# Supplementary Note: Side-chain substitutions in a nanobody against a CobQ/CobB/MinD/ParA nucleotide binding domain-containing protein

The target is the CobQ/CobB/MinD/ParA nucleotide binding domain-containing protein from Clostridiales bacterium, shown here as a sequence that may be one domain of it.

Target sequence: MRRRPMLMARIKARGNNKPIRTIGIVGAHQGAGVTFTALMIGMYLSERLGEDTALLECNNHGDFNRIQSAYAWSSEVSGGFSFHQLTCYKEVMPNQYATILNQNYENIILDLGVGHNTNLEEFLRCSIKIIIGGLAPWNQDKLLEFAKEREELYRNRSIIYLLPYNDRSTIKRLRGKLSGHIYGVPYEKEPTMISKKTCKIFNSIFTF

Starting nanobody, the first reference, with both chains numbered sequentially from the first residue shown: EVQLVESGGGLVQAGGSLRLSCVASGITISGSIMAWYRQPPGNERDWVATILGSATRYADSVKGRFTVSRDNAKNTLYLQMNSLEPEDTATYYCWDAEFSIWGQGTLVTVSS

None of these nanobodies was made or tested in a laboratory; the structures are computed, and every effect on binding is a prediction.

## The acidic position of CDR3 and the tip of CDR1

The first design carried one substitution in CDR3, Glu98 to Asp. It is predicted to weaken binding greatly, so the starting nanobody remained the reference. In that reference, binder Glu98 packed against target Leu124 and Arg157 and formed a salt bridge with Arg157. Asp keeps the negative charge but is shorter, and the likely reason for the drop is that it reaches the arginine less well. The model did not settle on a placement for the variant, so its new contacts cannot be read.

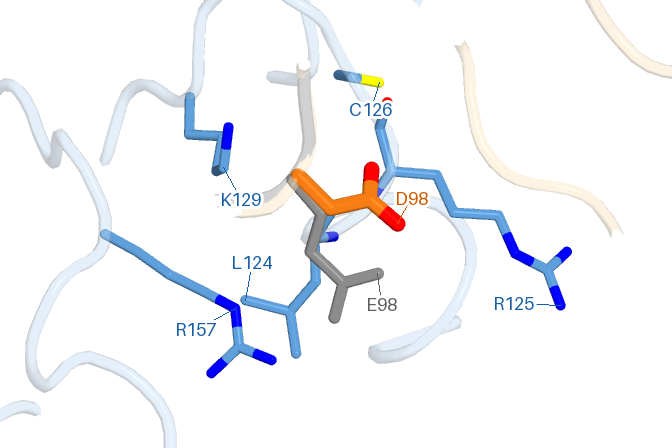
Glu98 to Asp, laid onto the pose of the earlier design, with the old side chain in gray, the new one in orange and target residues including Leu124, Lys129 and Arg157 in blue. Each close-up shows one of several predicted models, with close polar atoms joined by dashes; the discussion ignores those that don't recur across predictions.

The next design changed Gly31 to Pro in CDR1. Its predicted affinity is lower than that of the reference, which was kept. Gly31 sat near target Arg125, on a helix, but made only marginal contact with it. Proline is the most rigid of the residues and glycine the most flexible, so a disturbed loop is a plausible cause. This remains an inference, because the variant's position against the target was not modelled with confidence.

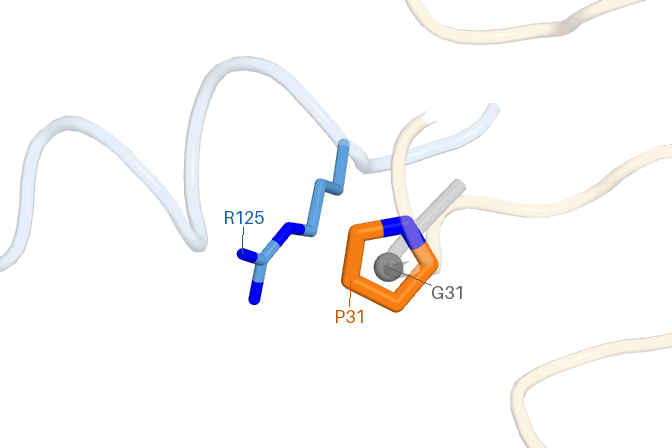
Gly31 to Pro, laid onto the pose of the earlier design, near target Arg125.

## Along CDR2

Thr50 to Ile was the substitution in the following design, at the start of CDR2. It is predicted to weaken binding, and the reference did not change. Thr50 had only a slight contact with target Pro19 and Ile20, in a loop. Isoleucine is greasier and might have been expected to suit such neighbors, but the prediction does not bear this out. With no reliable placement for the variant, the contacts leave the result unexplained.

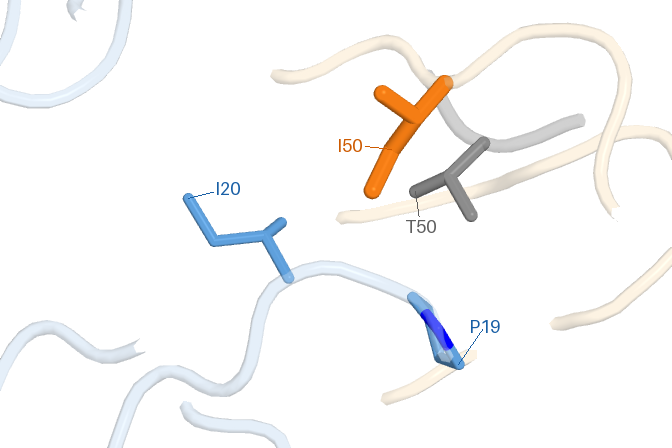
Thr50 to Ile, beside target Pro19 and Ile20.

Another CDR2 design replaced Ala55 with Tyr. Predicted affinity is lower here too, and Ala55 stayed in the reference. This small residue packed against target Leu101, on a helix. Tyrosine is far bulkier, and one reading is that the space beside Leu101 does not easily admit it. The modelled complex was too uncertain to show where the ring would go.

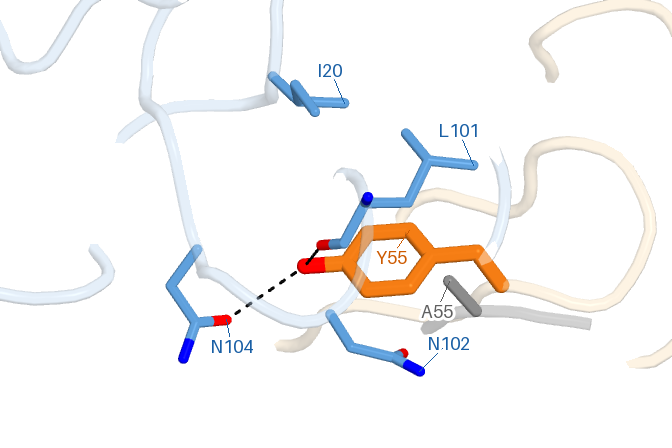
Ala55 to Tyr, with target Leu101, Asn102 and nearby loop residues.

Two substitutions were made together in the next design, Arg57 to Lys in CDR2 and Glu98 to Ser in CDR3. The pair is predicted to weaken binding, and neither was carried forward. In the reference, the side chain of Arg57 packed against target Ile20 and hydrogen-bonded to the backbone of target Leu101, Gln103 and Tyr105, while Glu98 held its salt bridge with target Arg157. Lysine keeps the positive charge but has less hydrogen-bonding capacity than arginine, and serine has no charge with which to pair with Arg157. Either change could contribute; the design does not separate them, and its interface could not be modelled reliably.

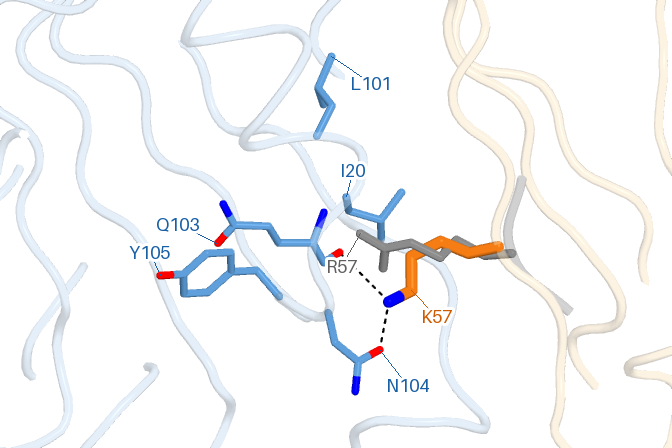
Arg57 to Lys, with target Ile20, Leu101, Gln103 and Tyr105.

Leu52 to Tyr, in the middle of CDR2, came next. Predicted affinity is essentially unchanged, and the reference kept its leucine. Leu52 had packed against target Ile20 and Leu101; Tyr52 still packed against Leu101 but no longer against Ile20. Elsewhere, binder Ala55 picked up a contact with target Asn102. The retained packing on Leu101 may account for the neutral result, since both side chains can offer a nonpolar surface.

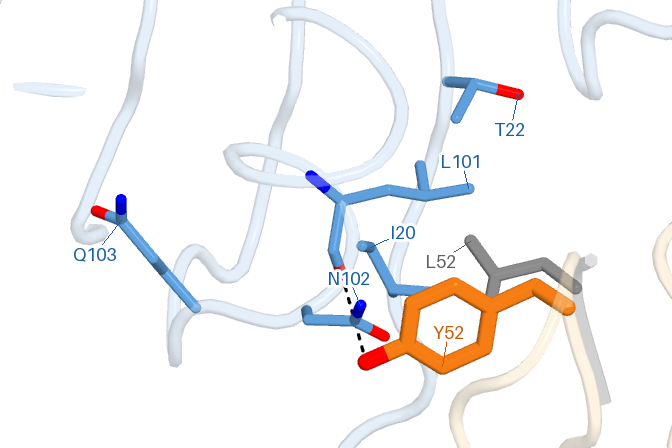
Leu52 to Tyr, with target Ile20, Leu101 and Asn102.

In the design after that, Gly53 became Tyr, again in CDR2. It is predicted to strengthen binding, and Tyr53 was carried forward into a new reference. Glycine had made no steady contact with the target. The tyrosine packed against target Tyr97, Leu101 and Glu122 and formed hydrogen bonds with Glu122 and Arg125. A plausible explanation is that tyrosine combines an aromatic ring with a polar hydroxyl, which suits a helical surface carrying both nonpolar and charged residues.

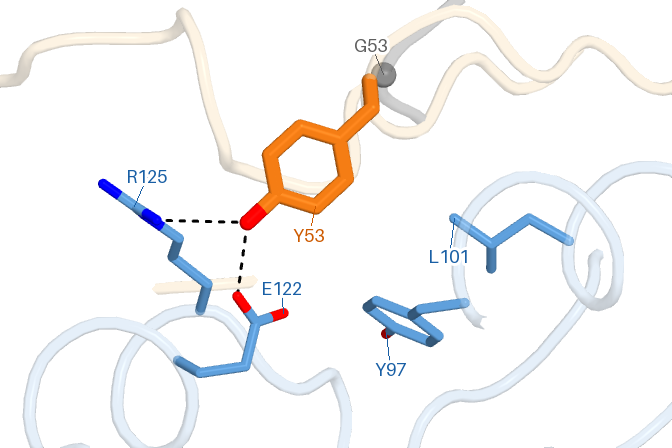
Gly53 to Tyr, with target Tyr97, Leu101, Glu122 and Arg125.

## The middle of CDR1

With Tyr53 in place, Ile33 in CDR1 was changed to Met. The predicted affinity is much higher than that of the reference, and Met33 joined Tyr53 in the next one. Ile33 had packed against target Thr22, on a strand. Met33 kept that contact and added packing on target Ile20; binder Ala97, in CDR3, also packed against target Ser127. Methionine is longer and more flexible than isoleucine, which probably helps it span both Ile20 and Thr22.

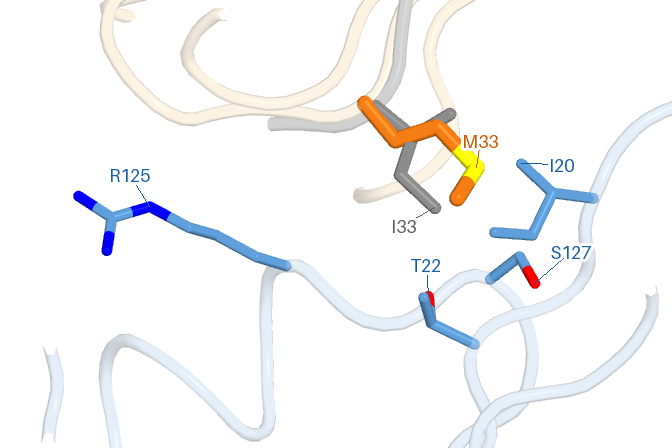
Ile33 to Met, with target Ile20, Thr22 and Ser127.

## The charged residues of CDR2 and CDR3

Arg57 to Gly was then made alone in CDR2. This is predicted to weaken binding greatly, and Arg57 was retained. The arginine side chain packed against target Ile20 and hydrogen-bonded to the backbone of target Leu101, Gln103 and Tyr105. Glycine has no side chain to do either, which is the simplest reading of the loss, though the variant itself was not placed with confidence.

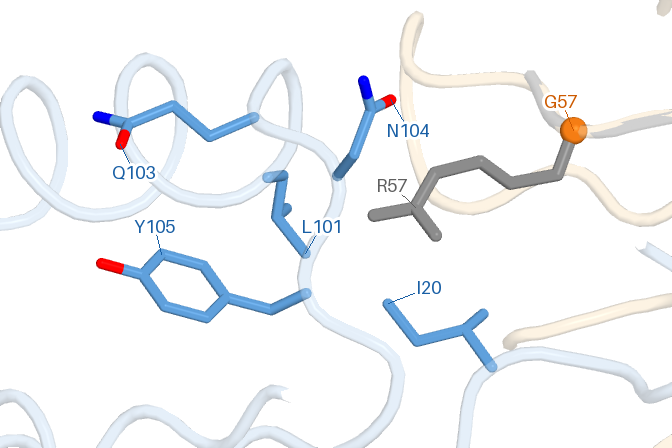
Arg57 to Gly, laid onto the pose of the earlier design, with target Ile20, Leu101, Gln103 and Tyr105.

The next design changed Glu98 to Val in CDR3. Predicted affinity is much lower, and the glutamate stayed. In this reference, Glu98 packed against target Leu124 and Arg157, made a salt bridge with Arg157, and formed a backbone hydrogen bond to target Lys129. Val98 kept only the packing on Arg157. Some contacts farther away also disappeared, namely those of binder Trp47 and Asp60 with target Asn16 and of binder Tyr53 with target Tyr97. Valine is uncharged and cannot pair with an arginine, which probably explains much of the drop.

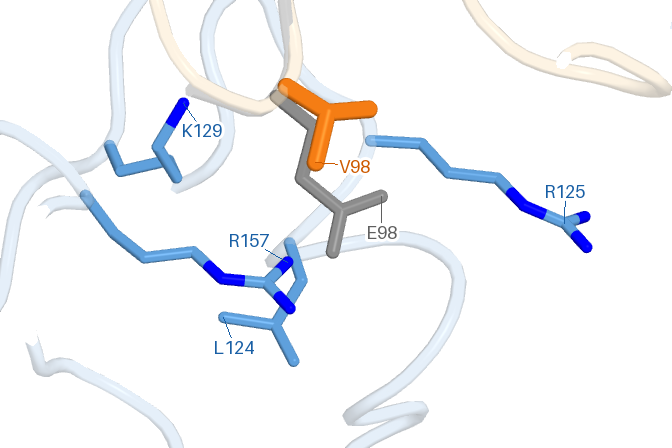
Glu98 to Val, with target Leu124, Arg125, Lys129 and Arg157.

## Around target Arg125

Ser32 to Tyr, in CDR1, followed. It is predicted to weaken binding greatly, and the substitution was dropped. Ser32 had touched target Arg125 only lightly, whereas Tyr32 packed against it and hydrogen-bonded to target Glu121. Binder Gly31 also gained a backbone hydrogen bond to Arg125, and Met33 gained packing on target Ser127. The one recorded loss was the packing of binder Glu98 on target Leu124. These contacts do not explain so large a fall.

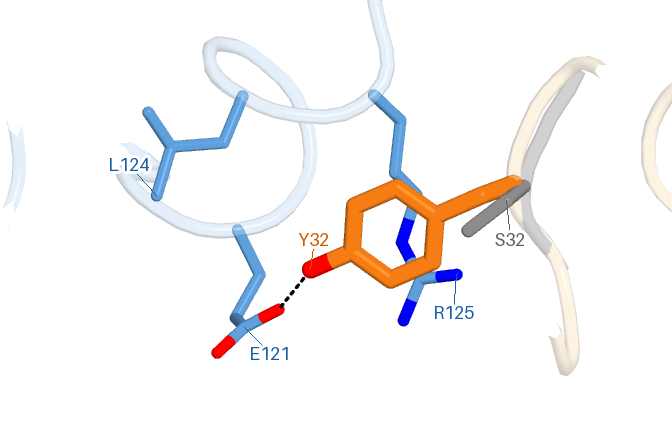
Ser32 to Tyr, with target Glu121, Leu124 and Arg125.

The design after it placed Trp at position 98 of CDR3 in place of Glu. Predicted affinity is much lower than the reference, which again kept Glu98. Trp98 packed against target Glu121, Leu124 and Arg125 and made a backbone hydrogen bond to Arg157, but the salt bridge to Arg157 and the backbone hydrogen bond to Lys129 were gone. Binder Gly31 gained a backbone hydrogen bond to Arg125, while Tyr53 lost its hydrogen bond to the same residue and Ala97 its packing on target Ser127. The lack of a negative charge at position 98 is the likeliest reason, and the large new aromatic surface did not make up for it in the prediction.

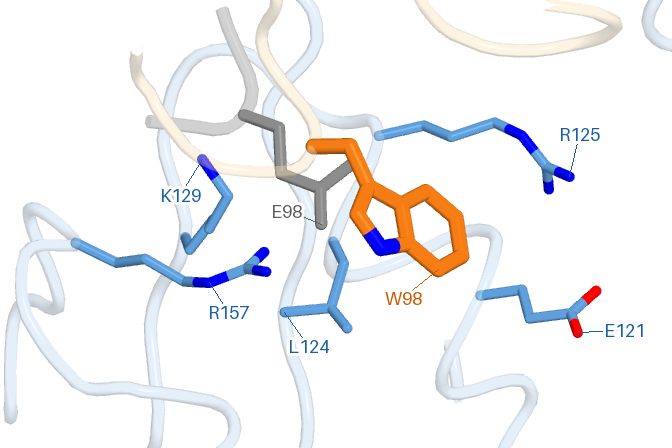
Glu98 to Trp, with target Glu121, Leu124, Arg125, Lys129 and Arg157.

Tyr53 to Ser was tried next in CDR2. The substitution is predicted to weaken binding, so Tyr53 remained. Tyr53 had packed against target Tyr97, Leu101 and Glu122, with hydrogen bonds to Glu122 and Arg125. Ser53 kept no more than a slight contact with Leu101. Serine is polar but small and has no ring, so it probably cannot replace the tyrosine's broad contact with the helices.

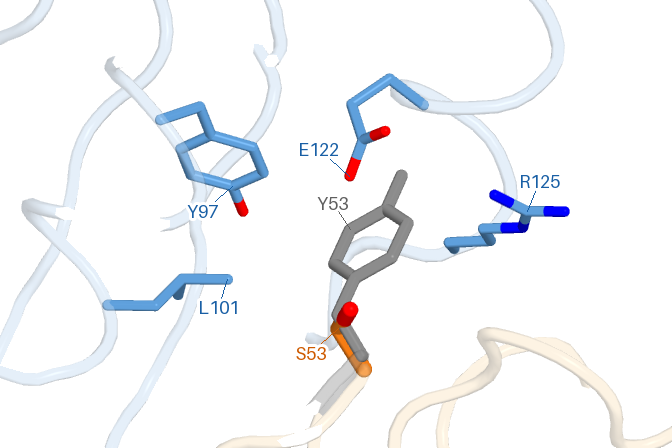
Tyr53 to Ser, with target Tyr97, Leu101, Glu122 and Arg125.

## CDR2 and the end of CDR3

One design combined two CDR2 substitutions, Thr50 to Leu and Ala55 to Ser. Together they are predicted to weaken binding greatly, and neither was carried forward. Leu50 packed against target Ile20, which Thr50 had only grazed. Ser55 kept the packing on target Leu101 and added side-chain hydrogen bonds to target Asn102 and to the backbone of target Ala98. The only recorded loss was the packing of binder Trp47 on target Asn16. The contacts therefore fail to account for the result, and the pair cannot be divided into a harmful and a harmless half.

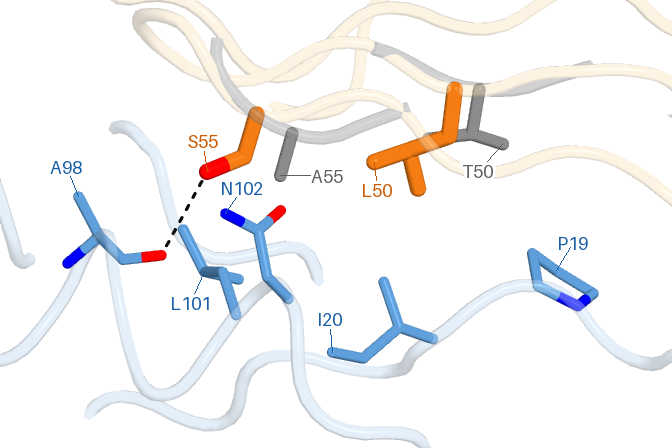
Ala55 to Ser and Thr50 to Leu, with target Ile20, Ala98, Leu101 and Asn102.

Another paired design changed Ala59 to Asn in CDR2 and Phe99 to Asn in CDR3. Its predicted affinity is lower, and both original residues were kept. Asn59 packed against target Asn17, where Ala59 had made only slight contact, and binder Asp60 gained a backbone-to-backbone hydrogen bond with target Asn16. At position 99, the phenylalanine's packing on target Asn156 and Arg157 gave way to a hydrogen bond with Arg157. Loss of the aromatic surface may be responsible, but the effects of the two substitutions were not isolated.

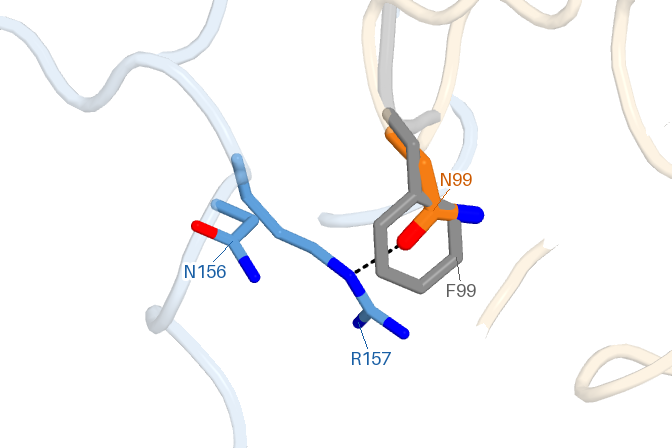
Phe99 to Asn, with target Asn156 and Arg157.

## CDR1 again, and Arg57

Ser30 to Phe and Met33 to Asn were introduced together in CDR1. The combination is predicted to strengthen binding, and both were carried forward alongside Tyr53. Phe30 touched target Arg125 only lightly. Asn33 gave up Met33's packing on target Ile20 and Thr22, but its side chain hydrogen-bonded to the backbone of Ile20 and to target Ser127. Binder Leu52 now packed against Ile20, Arg57 against target Asn16, and Glu98 against Arg125, while Trp47 and Asp60 lost packing on Asn16 and Ala97 lost a backbone hydrogen bond to target Lys129. Asparagine's polar side chain may suit the hydrogen-bonding groups there, though the share owed to each substitution is unknown.

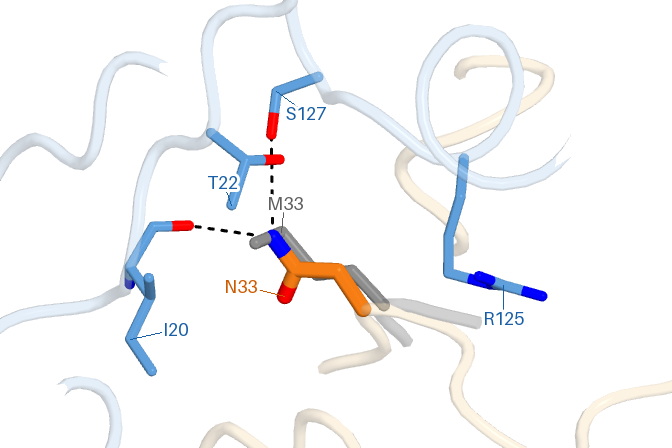
Met33 to Asn, with target Ile20, Thr22, Arg125 and Ser127.

Against this reference, Arg57 in CDR2 was changed to Phe. The design is predicted to weaken binding greatly, and the arginine stayed. Arg57 had packed against target Asn16 and Ile20 and hydrogen-bonded through its side chain to the backbone of target Gln103 and Tyr105. Phenylalanine is large enough to pack but cannot make side-chain hydrogen bonds of that kind, which probably matters here. The variant's own contacts could not be modelled with confidence.

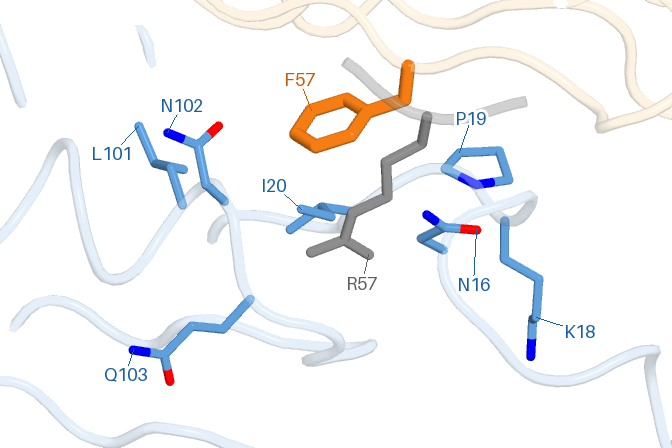
Arg57 to Phe, with target Asn16, Ile20, Leu101 and Gln103.

## The final design

The best design of the series carried Phe30, Asn33 and Tyr53 in place of the starting Ser30, Ile33 and Gly53. Its predicted affinity is much higher than that of the starting nanobody, and its interface was modelled with confidence.

Final nanobody sequence: EVQLVESGGGLVQAGGSLRLSCVASGITIFGSNMAWYRQPPGNERDWVATILYSATRYADSVKGRFTVSRDNAKNTLYLQMNSLEPEDTATYYCWDAEFSIWGQGTLVTVSS

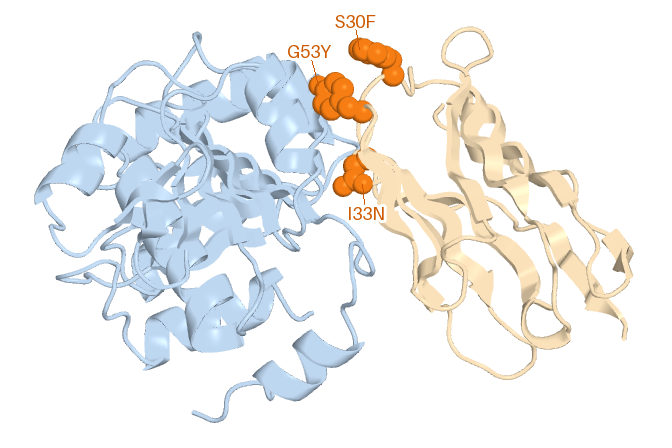
The whole final complex, with the target in pale blue, the binder in pale orange and the side chains that differ from the start as orange spheres.

## What this target wants from a binder

The predictions favor a negatively charged side chain of glutamate's length at binder position 98, facing target Arg157. Asp, Val and Trp each did much worse there, and Ser did worse in a pair. They equally favor arginine at position 57, where it can hydrogen-bond to the backbone of the target loop around Gln103 and Tyr105. Gly and Phe were strongly disfavored, and Lys, tested only alongside Ser98, gave no sign of being an adequate substitute.

At position 53, the predictions favor tyrosine, which offers the target's helices both a ring and a polar group; Gly and Ser were both poorer. Position 33 is best filled by a side chain that engages target Ile20. Met improved on Ile by packing, and Asn was compatible with a further gain through hydrogen bonds, although it arrived together with Phe30, whose own value is unproven.

Position 52 appears tolerant, since Leu and Tyr were predicted to be about equal, both packing on target Leu101. Phe99 is probably worth keeping for its packing near Arg157, but its only test was paired with a change at position 59.

The predictions advise against proline at position 31, tyrosine at 32, isoleucine at 50 and tyrosine at 55. Leu50 and Ser55 were also unfavorable as a pair, with the blame unassigned. Several of these variants gained contacts and still fared badly, so added contact alone is a poor guide on this surface. The safer course is to preserve the charge pairing at 98 and the hydrogen bonding at 57 while adjusting the residues around them.